# Tuning a minibinder against a Faecalicoccus winged helix-turn-helix protein

The target is a winged helix-turn-helix domain-containing protein from Faecalicoccus: MTQATKLLEYLKEHGAITEKQALSYLKIKRLSARIHDLRELGYEIETVYKTGENEYGKHRYVDKYRLKGEYK

The starting design is a 73-residue minibinder: MTFQELLDAILAWVDNPRDPSPLLDRIEQNVDQMSRRAKQLALHFLNMAERSGRASPRSRRLIDRIRRIIASQ

Structure prediction before any mutation:
């Protein structure tokens, strides 16, 4: 089963996925690239961000990717 | 060819991109029988292949053919 297939099946079942889940459960190292592939195929996938602060200031980080609906 | 069959083939291609000709053959042979959802998915694949530098005059003609079929439905 390919990485793109595993990712899509996970999103359909669970609604969303984090970088940690993708690496641990699906062995996907480049989640953002696989999400881009699915977006190019027409899937509506939202990037959900969280805000953090370090010694260099405020930064936005990707929290998770959420599948927004069925394929049209 | 069903939507799911097409999706599986496209996702396999995405994971290990190579010559799209066999998938182009399958789409071309089945386009009239495919559902509207499957035709739209095929367009997404063809546009994706074009953006990755694997476009050809053949793939562009297939895009145009599919768009015309969808517009007529």
């Amino acid at each position: 089963m390919t990485q793109a297939t595993k990712l899509l099946e996970y999103l359909k079942e669970h609604g969303a996925i984090t970088e940690k889940q993708a690496l641990s459960y699906l062995k996907i190292k480049r989640l953002s690239a696989r999400i881009h592939d699915l977006r190019e195929l027409g899937y509506e996938i939202e990037t959900v961000y969280k805000t953090g602060e370090n010694e260099y200031g405020k930064h936005r980080y990707v929290d998770k990717y959420r599948l927004k609906g069925e394929y049209k | 060819m069903t939507f799911q069959e097409l999706l599986d083939a496209i996702l396999a291609w995405v994971d290990n991109p190579r010559d799209p000709s066999p998938l182009l053959d399958r789409i071309e042979q089945n386009v009239d029988q495919m559902s509207r959802r499957a035709k739209q998915l095929a367009l997404h694949f063809l546009n994706m292949a074009e953006r990755s530098g694997r476009a050809s005059p053949r793939s562009r003609r297939l895009i145009d053919r599919i768009r015309r079929i969808i517009a007529s439905q």

The site takes in the target's N-terminal stretch from Thr2 to Leu8, the helix carrying Asp37, Glu40 and Leu41, and the C-terminal Glu70, Tyr71 and Lys72. The binder meets it with helices 1 and 3.

All structures and binding outcomes here are predictions, with no experimental measurements behind them. Each trial mutates the best binder so far, called the reference, and is compared with it. Residues belong to the binder unless assigned to the target.

## Trial 1

Phe3 to Asn, Ile10 to Val, Asp15 to Tyr and Leu41 to His: likely a far poorer binder than the reference. No reliable pose emerges. Phe3, Ile10 and Leu41 cover the target's Leu41 and Tyr71, while Asp15 hydrogen-bonds to the target's Gln3 backbone. Smaller or more polar groups plausibly weaken that hydrophobic cover, but the effects cannot be separated.

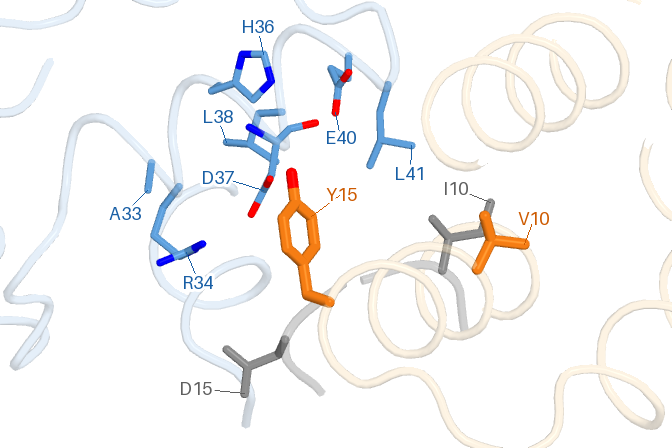
Asp15 to Tyr and Ile10 to Val on the reference pose near target Asp37 and Leu41, with old side chains gray, new ones orange and target residues blue. These views use one predicted model apiece and draw its polar contacts as dashes; only those that persist from model to model count as bonds in the text.

## Trial 2

The variant with Phe3 to Glu and Pro22 to Asp is predicted to bind better than the reference. Glu3 still lies against target Tyr71 and adds a hydrogen bond that phenylalanine cannot make. Position 22, in helix 2, has no lasting target contact either way. Elsewhere, Arg37 gains a salt bridge to target Glu70 and Gln40 reaches target Lys72, though Leu41 leaves the target's Leu41. Better polar pairing may explain the gain, and both mutations are kept.

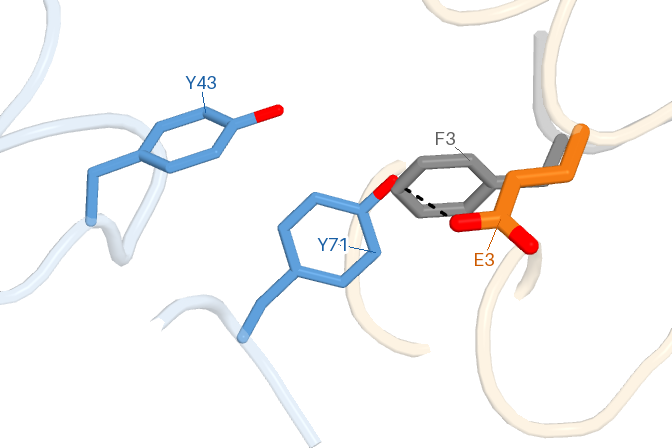
Phe3 to Glu beside target Tyr43 and Tyr71.

## Trial 3

Carrying Leu7 to Asp, Leu11 to Lys, Arg37 to Ile and Arg51 to Gln, the binder is probably much weaker than the reference. Its placement becomes uncertain. Charges replace the leucines that rest on target Ala4, Thr5 and Leu8, and the arginines that pair with target Glu70 and Glu40 are gone. Either change could be costly.

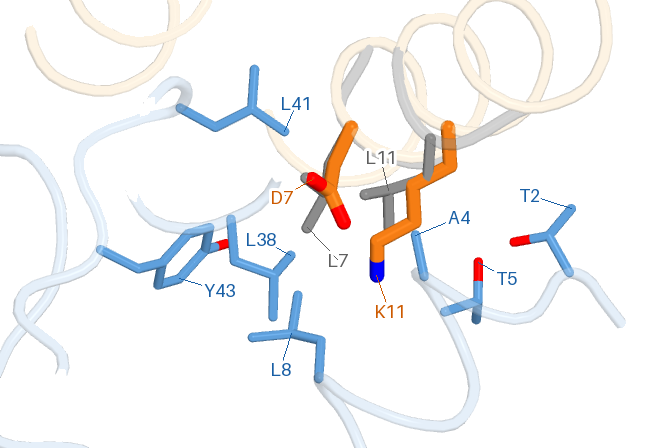
Leu11 to Lys and Leu7 to Asp on the reference pose, near target Ala4, Thr5 and Leu8.

## Trial 4

With Leu7 to Phe, Ile10 to Val, Val14 to Ile and Leu41 to Phe, predicted affinity falls sharply. Phe7 loses target Leu8, and Glu3 stops packing against target Tyr71. Yet Val10 keeps the target's Leu41, and Ile14 and Phe41 newly reach it. All four remain hydrophobic, so shape seems to matter as well as greasiness.

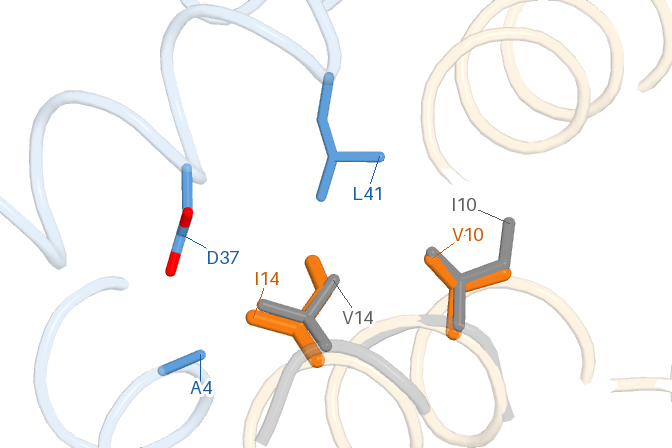
Val14 to Ile and Ile10 to Val with target Ala4, Asp37 and Leu41.

## Trial 5

Asp8 to Asn, Arg37 to Glu, His44 to Arg and Met48 to Ile: likely a far poorer binder, with no dependable pose. Asp8 has no stable contact to lose, but His44 and Met48 both engage target Glu40 and Leu41. Glu37 is a natural suspect, since it puts an acid where arginine pairs with target Glu70.

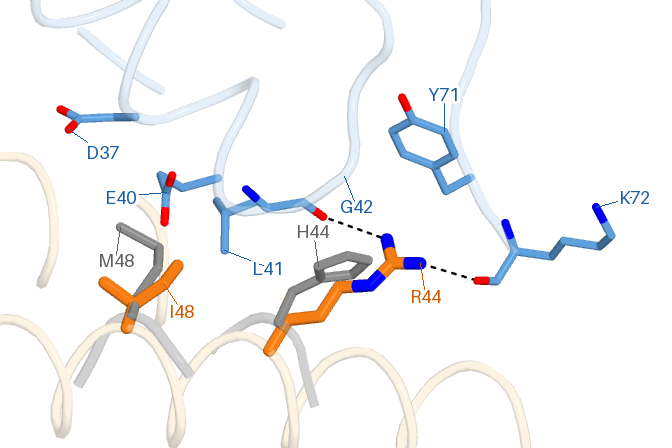
His44 to Arg and Met48 to Ile near target Glu40, Leu41 and Gly42.

## Trial 6

The variant with Leu7 to Phe and Met48 to Tyr is predicted to bind much worse than the reference. Phe7 keeps target Leu8 and adds target Tyr43. Tyr48 trades target Leu41 for packing and a hydrogen bond with target Asp37. Both look reasonable locally, but Arg37 loses its hydrogen bond to the target's Tyr71 backbone, so the extra bulk may shift the binder.

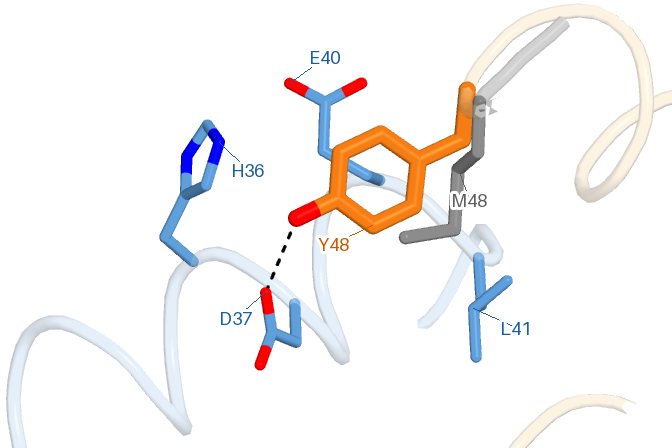
Met48 to Tyr with target His36, Asp37, Glu40 and Leu41.

## Trial 7

Carrying Gln40 to Arg, the binder is probably weaker than the reference. This helix 3 residue stays against target Lys72 and adds a hydrogen bond to its backbone, while Leu7 loses target Leu8. In this setting, the new bond apparently does not repay the lost packing.

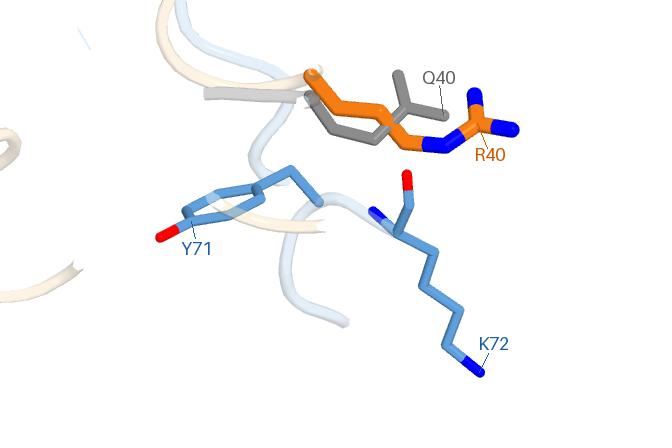
Gln40 to Arg beside target Tyr71 and Lys72.

## Trial 8

With Arg37 to Asp, predicted affinity drops steeply. Arginine pairs with target Glu70, lies along target Tyr71 and hydrogen-bonds to that tyrosine's backbone. Aspartate does none of this and only grazes target Lys72. This single mutation argues that the position needs reach and positive charge.

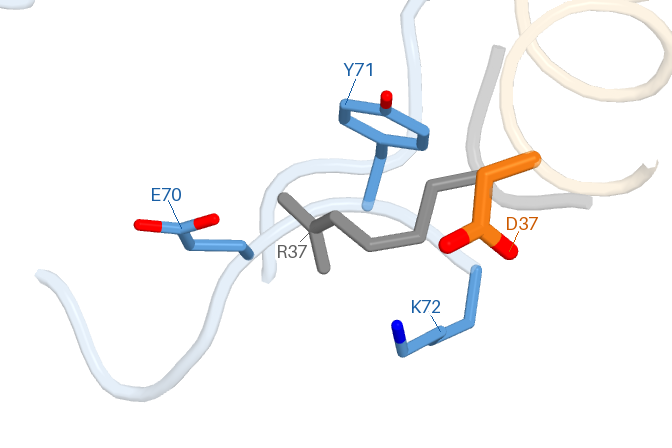
Arg37 to Asp with target Glu70, Tyr71 and Lys72.

## Trial 9

Gln40 to Trp: likely a far poorer binder than the reference. Tryptophan sits against target Lys72 as glutamine does, but Arg37 loses its hydrogen bond to the target's Tyr71 backbone. A rigid ring one helical turn away may disturb that arginine.

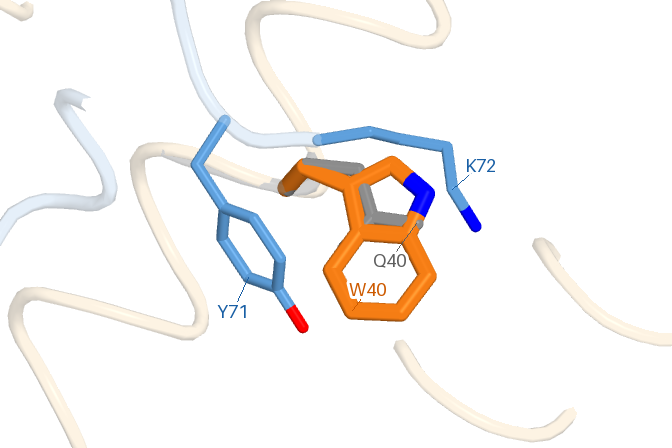
Gln40 to Trp beside target Tyr71 and Lys72.

## Trial 10

The His44 to Asn variant is predicted to bind better than the reference. Histidine hydrogen-bonds to the target's Glu40 backbone and touches target Leu41 and Gly42. Asparagine bonds to the target's Leu41 backbone instead, and still packs against that residue. A compact amide seems better matched to the exposed backbone at the end of this target helix. Asn44 is carried forward.

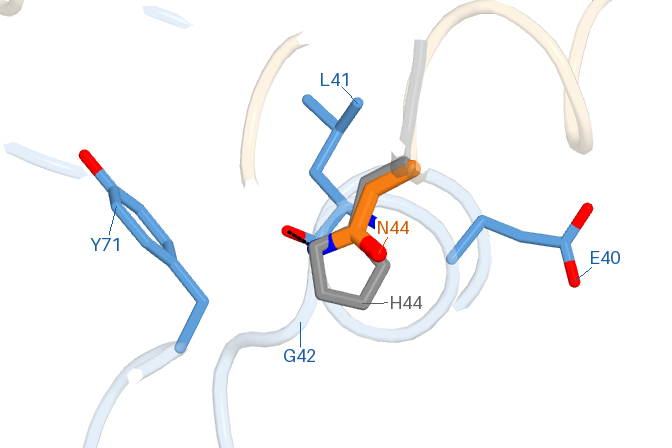
His44 to Asn with target Glu40, Leu41 and Gly42.

## Trial 11

Carrying Asp22 to Pro and Asn44 to Arg, the binder is probably much weaker than the reference. Position 22 remains off the interface. Arg44 returns to the histidine's pattern, bonding to the target's Glu40 backbone. Arg37 no longer packs against target Tyr71, nor Gln40 against target Lys72, although an unfavorable approach of Glu3 to target Glu70 is relieved. The long side chain may displace helix 3, but the proline could also contribute.

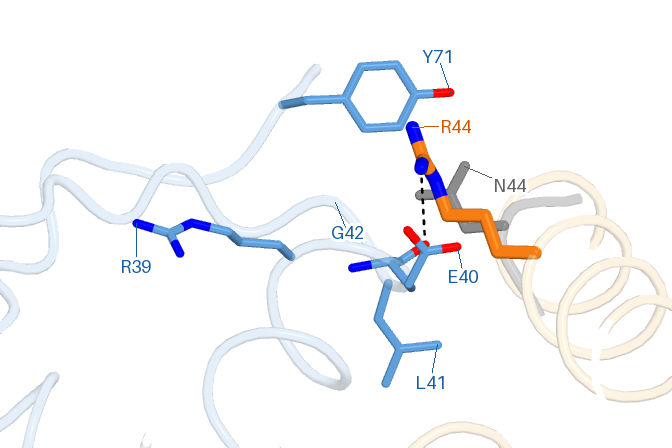
Asn44 to Arg with target Glu40, Leu41 and Gly42.

## Trial 12

With Leu11 to Asn, Arg37 to Val, Leu41 to Tyr and Asn44 to Phe, predicted affinity falls a long way. The model finds no convincing pose. Valine and phenylalanine cannot supply the polar bonds of Arg37 and Asn44. Meanwhile, a polar group faces target Ala4 and Thr5, and a larger ring could crowd target Tyr71.

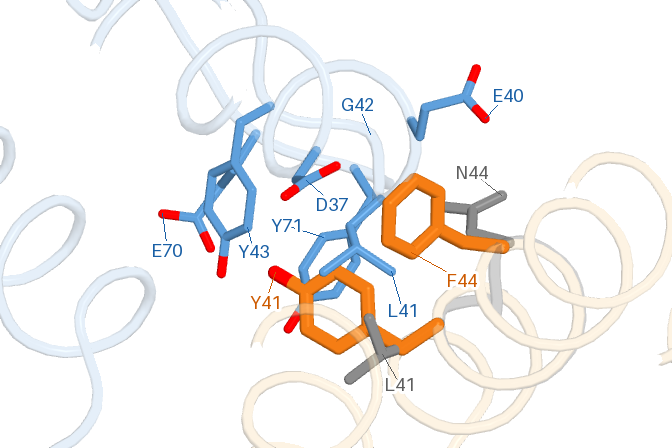
Asn44 to Phe and Leu41 to Tyr on the reference pose, near target Leu41, Gly42 and Tyr71.

## Trial 13

Leu11 to Gln and Ala12 to Phe: likely a far poorer binder, again without a trustworthy pose. Leu11 covers target Ala4 and Thr5, whereas Ala12 only brushes target Thr2. Losing the leucine's nonpolar surface is a plausible cause, as is forcing a ring in beside it.

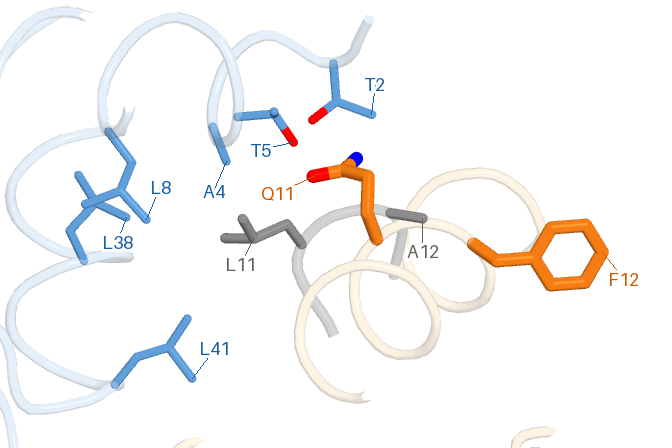
Leu11 to Gln and Ala12 to Phe on the reference pose, near target Thr2, Ala4 and Thr5.

## Trial 14

The variant with Gln40 to Arg, Met48 to Tyr, Asp64 to Arg and Ile70 to Leu is predicted to bind better than the reference. Arg40 adds target Tyr71 to its contact with target Lys72. Tyr48 gives up target Leu41, spreads over target His36, Asp37 and Glu40, and hydrogen-bonds to that aspartate. Glu3 no longer sits close to target Glu70. Positions 64 and 70, in helix 4, make no lasting target contact.

Arg40 fared worse alone, as did Tyr48 alongside Phe7, both before Asn44 was present. Context evidently matters, and no single mutation can take the credit. All four enter the reference.

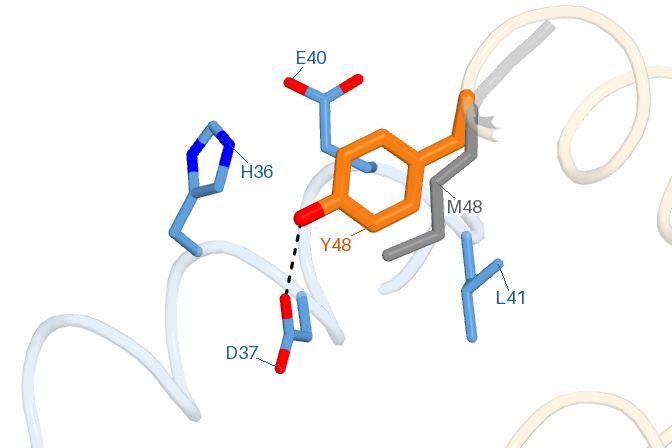
Met48 to Tyr with target His36, Asp37, Glu40 and Leu41.

## Trial 15

Carrying Val14 to Lys, the binder is probably much weaker than the reference. Lysine keeps target Asp37 and forms a salt bridge with target Glu40, and Leu11 gains target Leu41. However, Asp15 loses target Thr2 and its bond to the target's Gln3 backbone, and Tyr48 loses target His36. Accommodating the long chain seems to cost more than the charge pair returns.

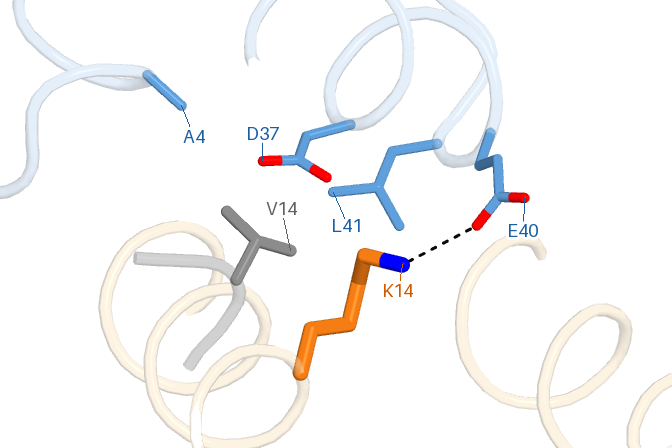
Val14 to Lys with target Asp37, Glu40 and Leu41.

## Trial 16

With Leu7 to Trp and Tyr48 to Val, predicted affinity decreases greatly. No pose can be assigned with confidence. Leu7 now only skims target Leu8, Tyr43 and Tyr71, but that need not leave room for tryptophan. Valine lacks both the tyrosine's reach and its hydroxyl for target Asp37.

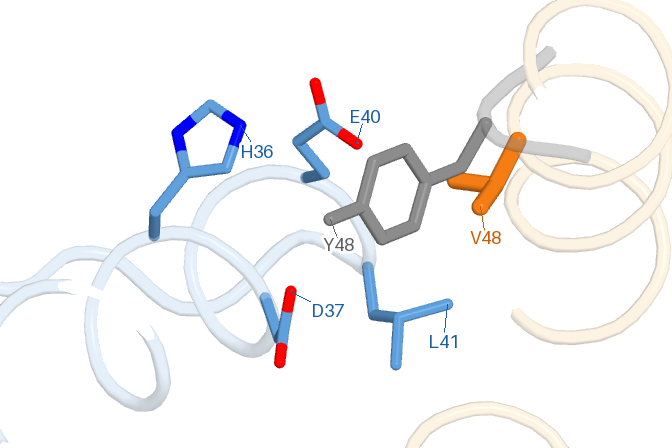
Tyr48 to Val near target His36, Asp37 and Glu40.

## Trial 17

Leu11 to Ser, Leu41 to Val, Asn44 to Leu and Tyr48 to Gln: likely a far poorer binder, with its docking unresolved. Ser11 and Val41 offer less surface to target Ala4, Thr5 and Tyr71. Leu44 cannot make the asparagine's hydrogen bond, and Gln48 lacks the broad ring. The losses may well compound.

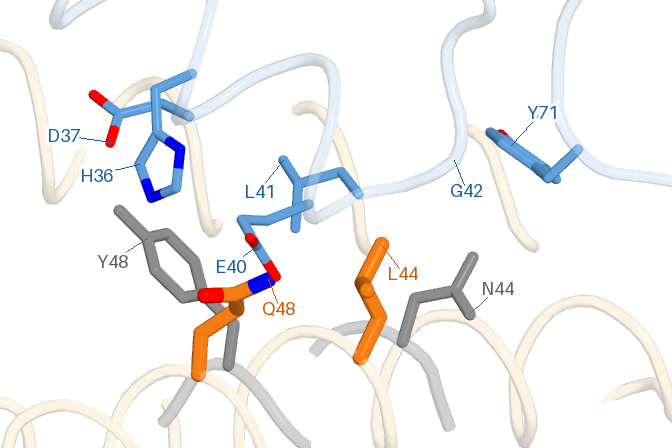
Tyr48 to Gln and Asn44 to Leu on the reference pose, near target Asp37, Glu40 and Leu41.

## Trial 18

The variant with Val14 to Tyr and Arg40 to Glu is predicted to bind much worse than the reference. Tyr14 keeps target Asp37, and both it and the binder's Leu41 gain the target's Leu41. Glu40 retains target Lys72, without a salt bridge, and loses target Tyr71. Crowding at 14 or an acid near target Glu70 might be responsible, but the contacts do not settle it.

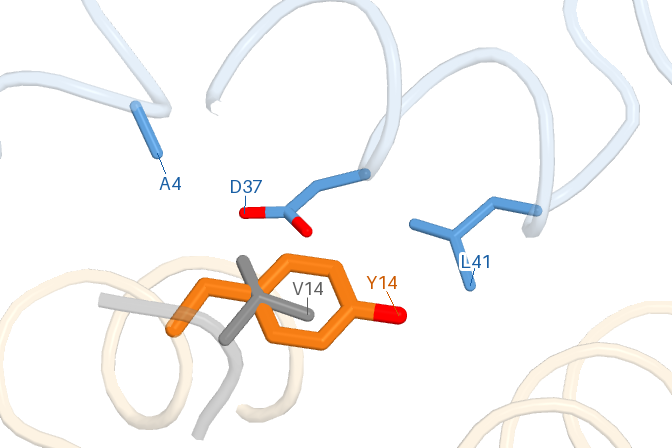
Val14 to Tyr with target Ala4, Asp37 and Leu41.

## Trial 19

Carrying Val14 to Leu and Tyr48 to Ile, the binder is probably weaker than the reference. Leu14 keeps target Asp37 and adds target Leu41. Ile48 touches target Glu40 and Leu41 but gives up target His36 and Asp37, including the hydrogen bond. Extra hydrophobic contact apparently fails to replace what tyrosine provides.

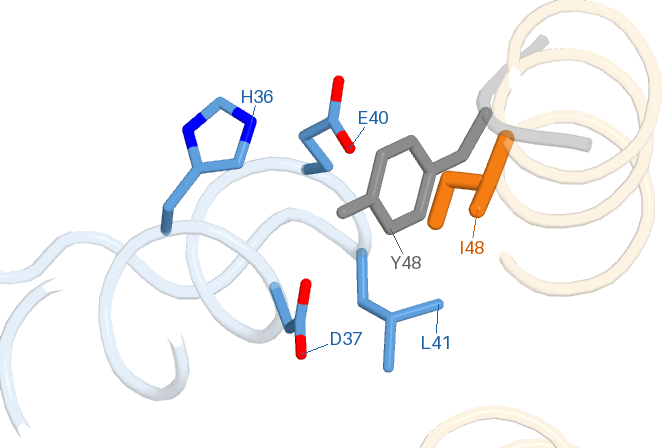
Tyr48 to Ile with target His36, Asp37, Glu40 and Leu41.

## What this target wants

The best design comes from trial 14: MTEQELLDAILAWVDNPRDPSDLLDRIEQNVDQMSRRAKRLALNFLNYAERSGRASPRSRRLIRRIRRILASQ

It differs from the start by Glu3, Asp22, Arg40, Asn44, Tyr48, Arg64 and Leu70, and is predicted to bind far better, with a confidently modelled interface.

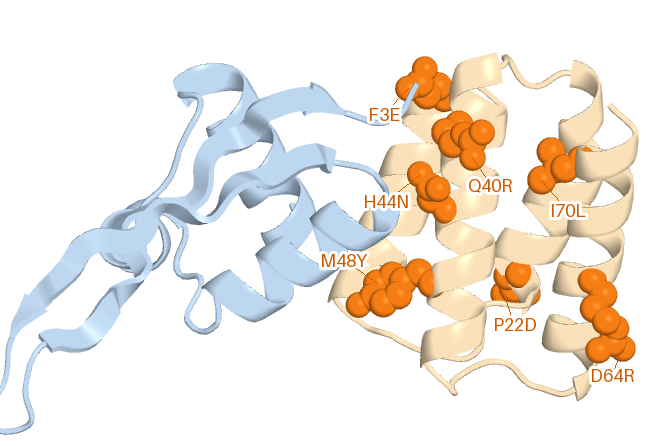
The final complex, with the target pale blue, the binder pale orange and side chains that differ from the start as orange spheres.

The predictions favor modest aliphatic side chains at the center: Ile10 on the target's Leu41, Leu11 on target Ala4 and Thr5, Val14 against target Asp37, and Leu41 on target Tyr71. Every variant that enlarges position 14, replaces Leu7 or makes position 11 polar fares worse, though most carry other mutations too.

Around that center, they favor well-placed polar groups. The clearest evidence is for long, positive Arg37 facing target Glu70 and Tyr71, and compact Asn44 bonding to the target's Leu41 backbone. Glu3 bonds to target Tyr71, Asp15 to the target's Gln3 backbone, and Arg51 pairs with target Glu40. Tyr48 at target Asp37 and Arg40 along target Tyr71 and Lys72 are favored only in the final combination.

The models argue against an acid at 37, tryptophan at 40, lysine at 14, and more generally any new contact that comes at the expense of established ones.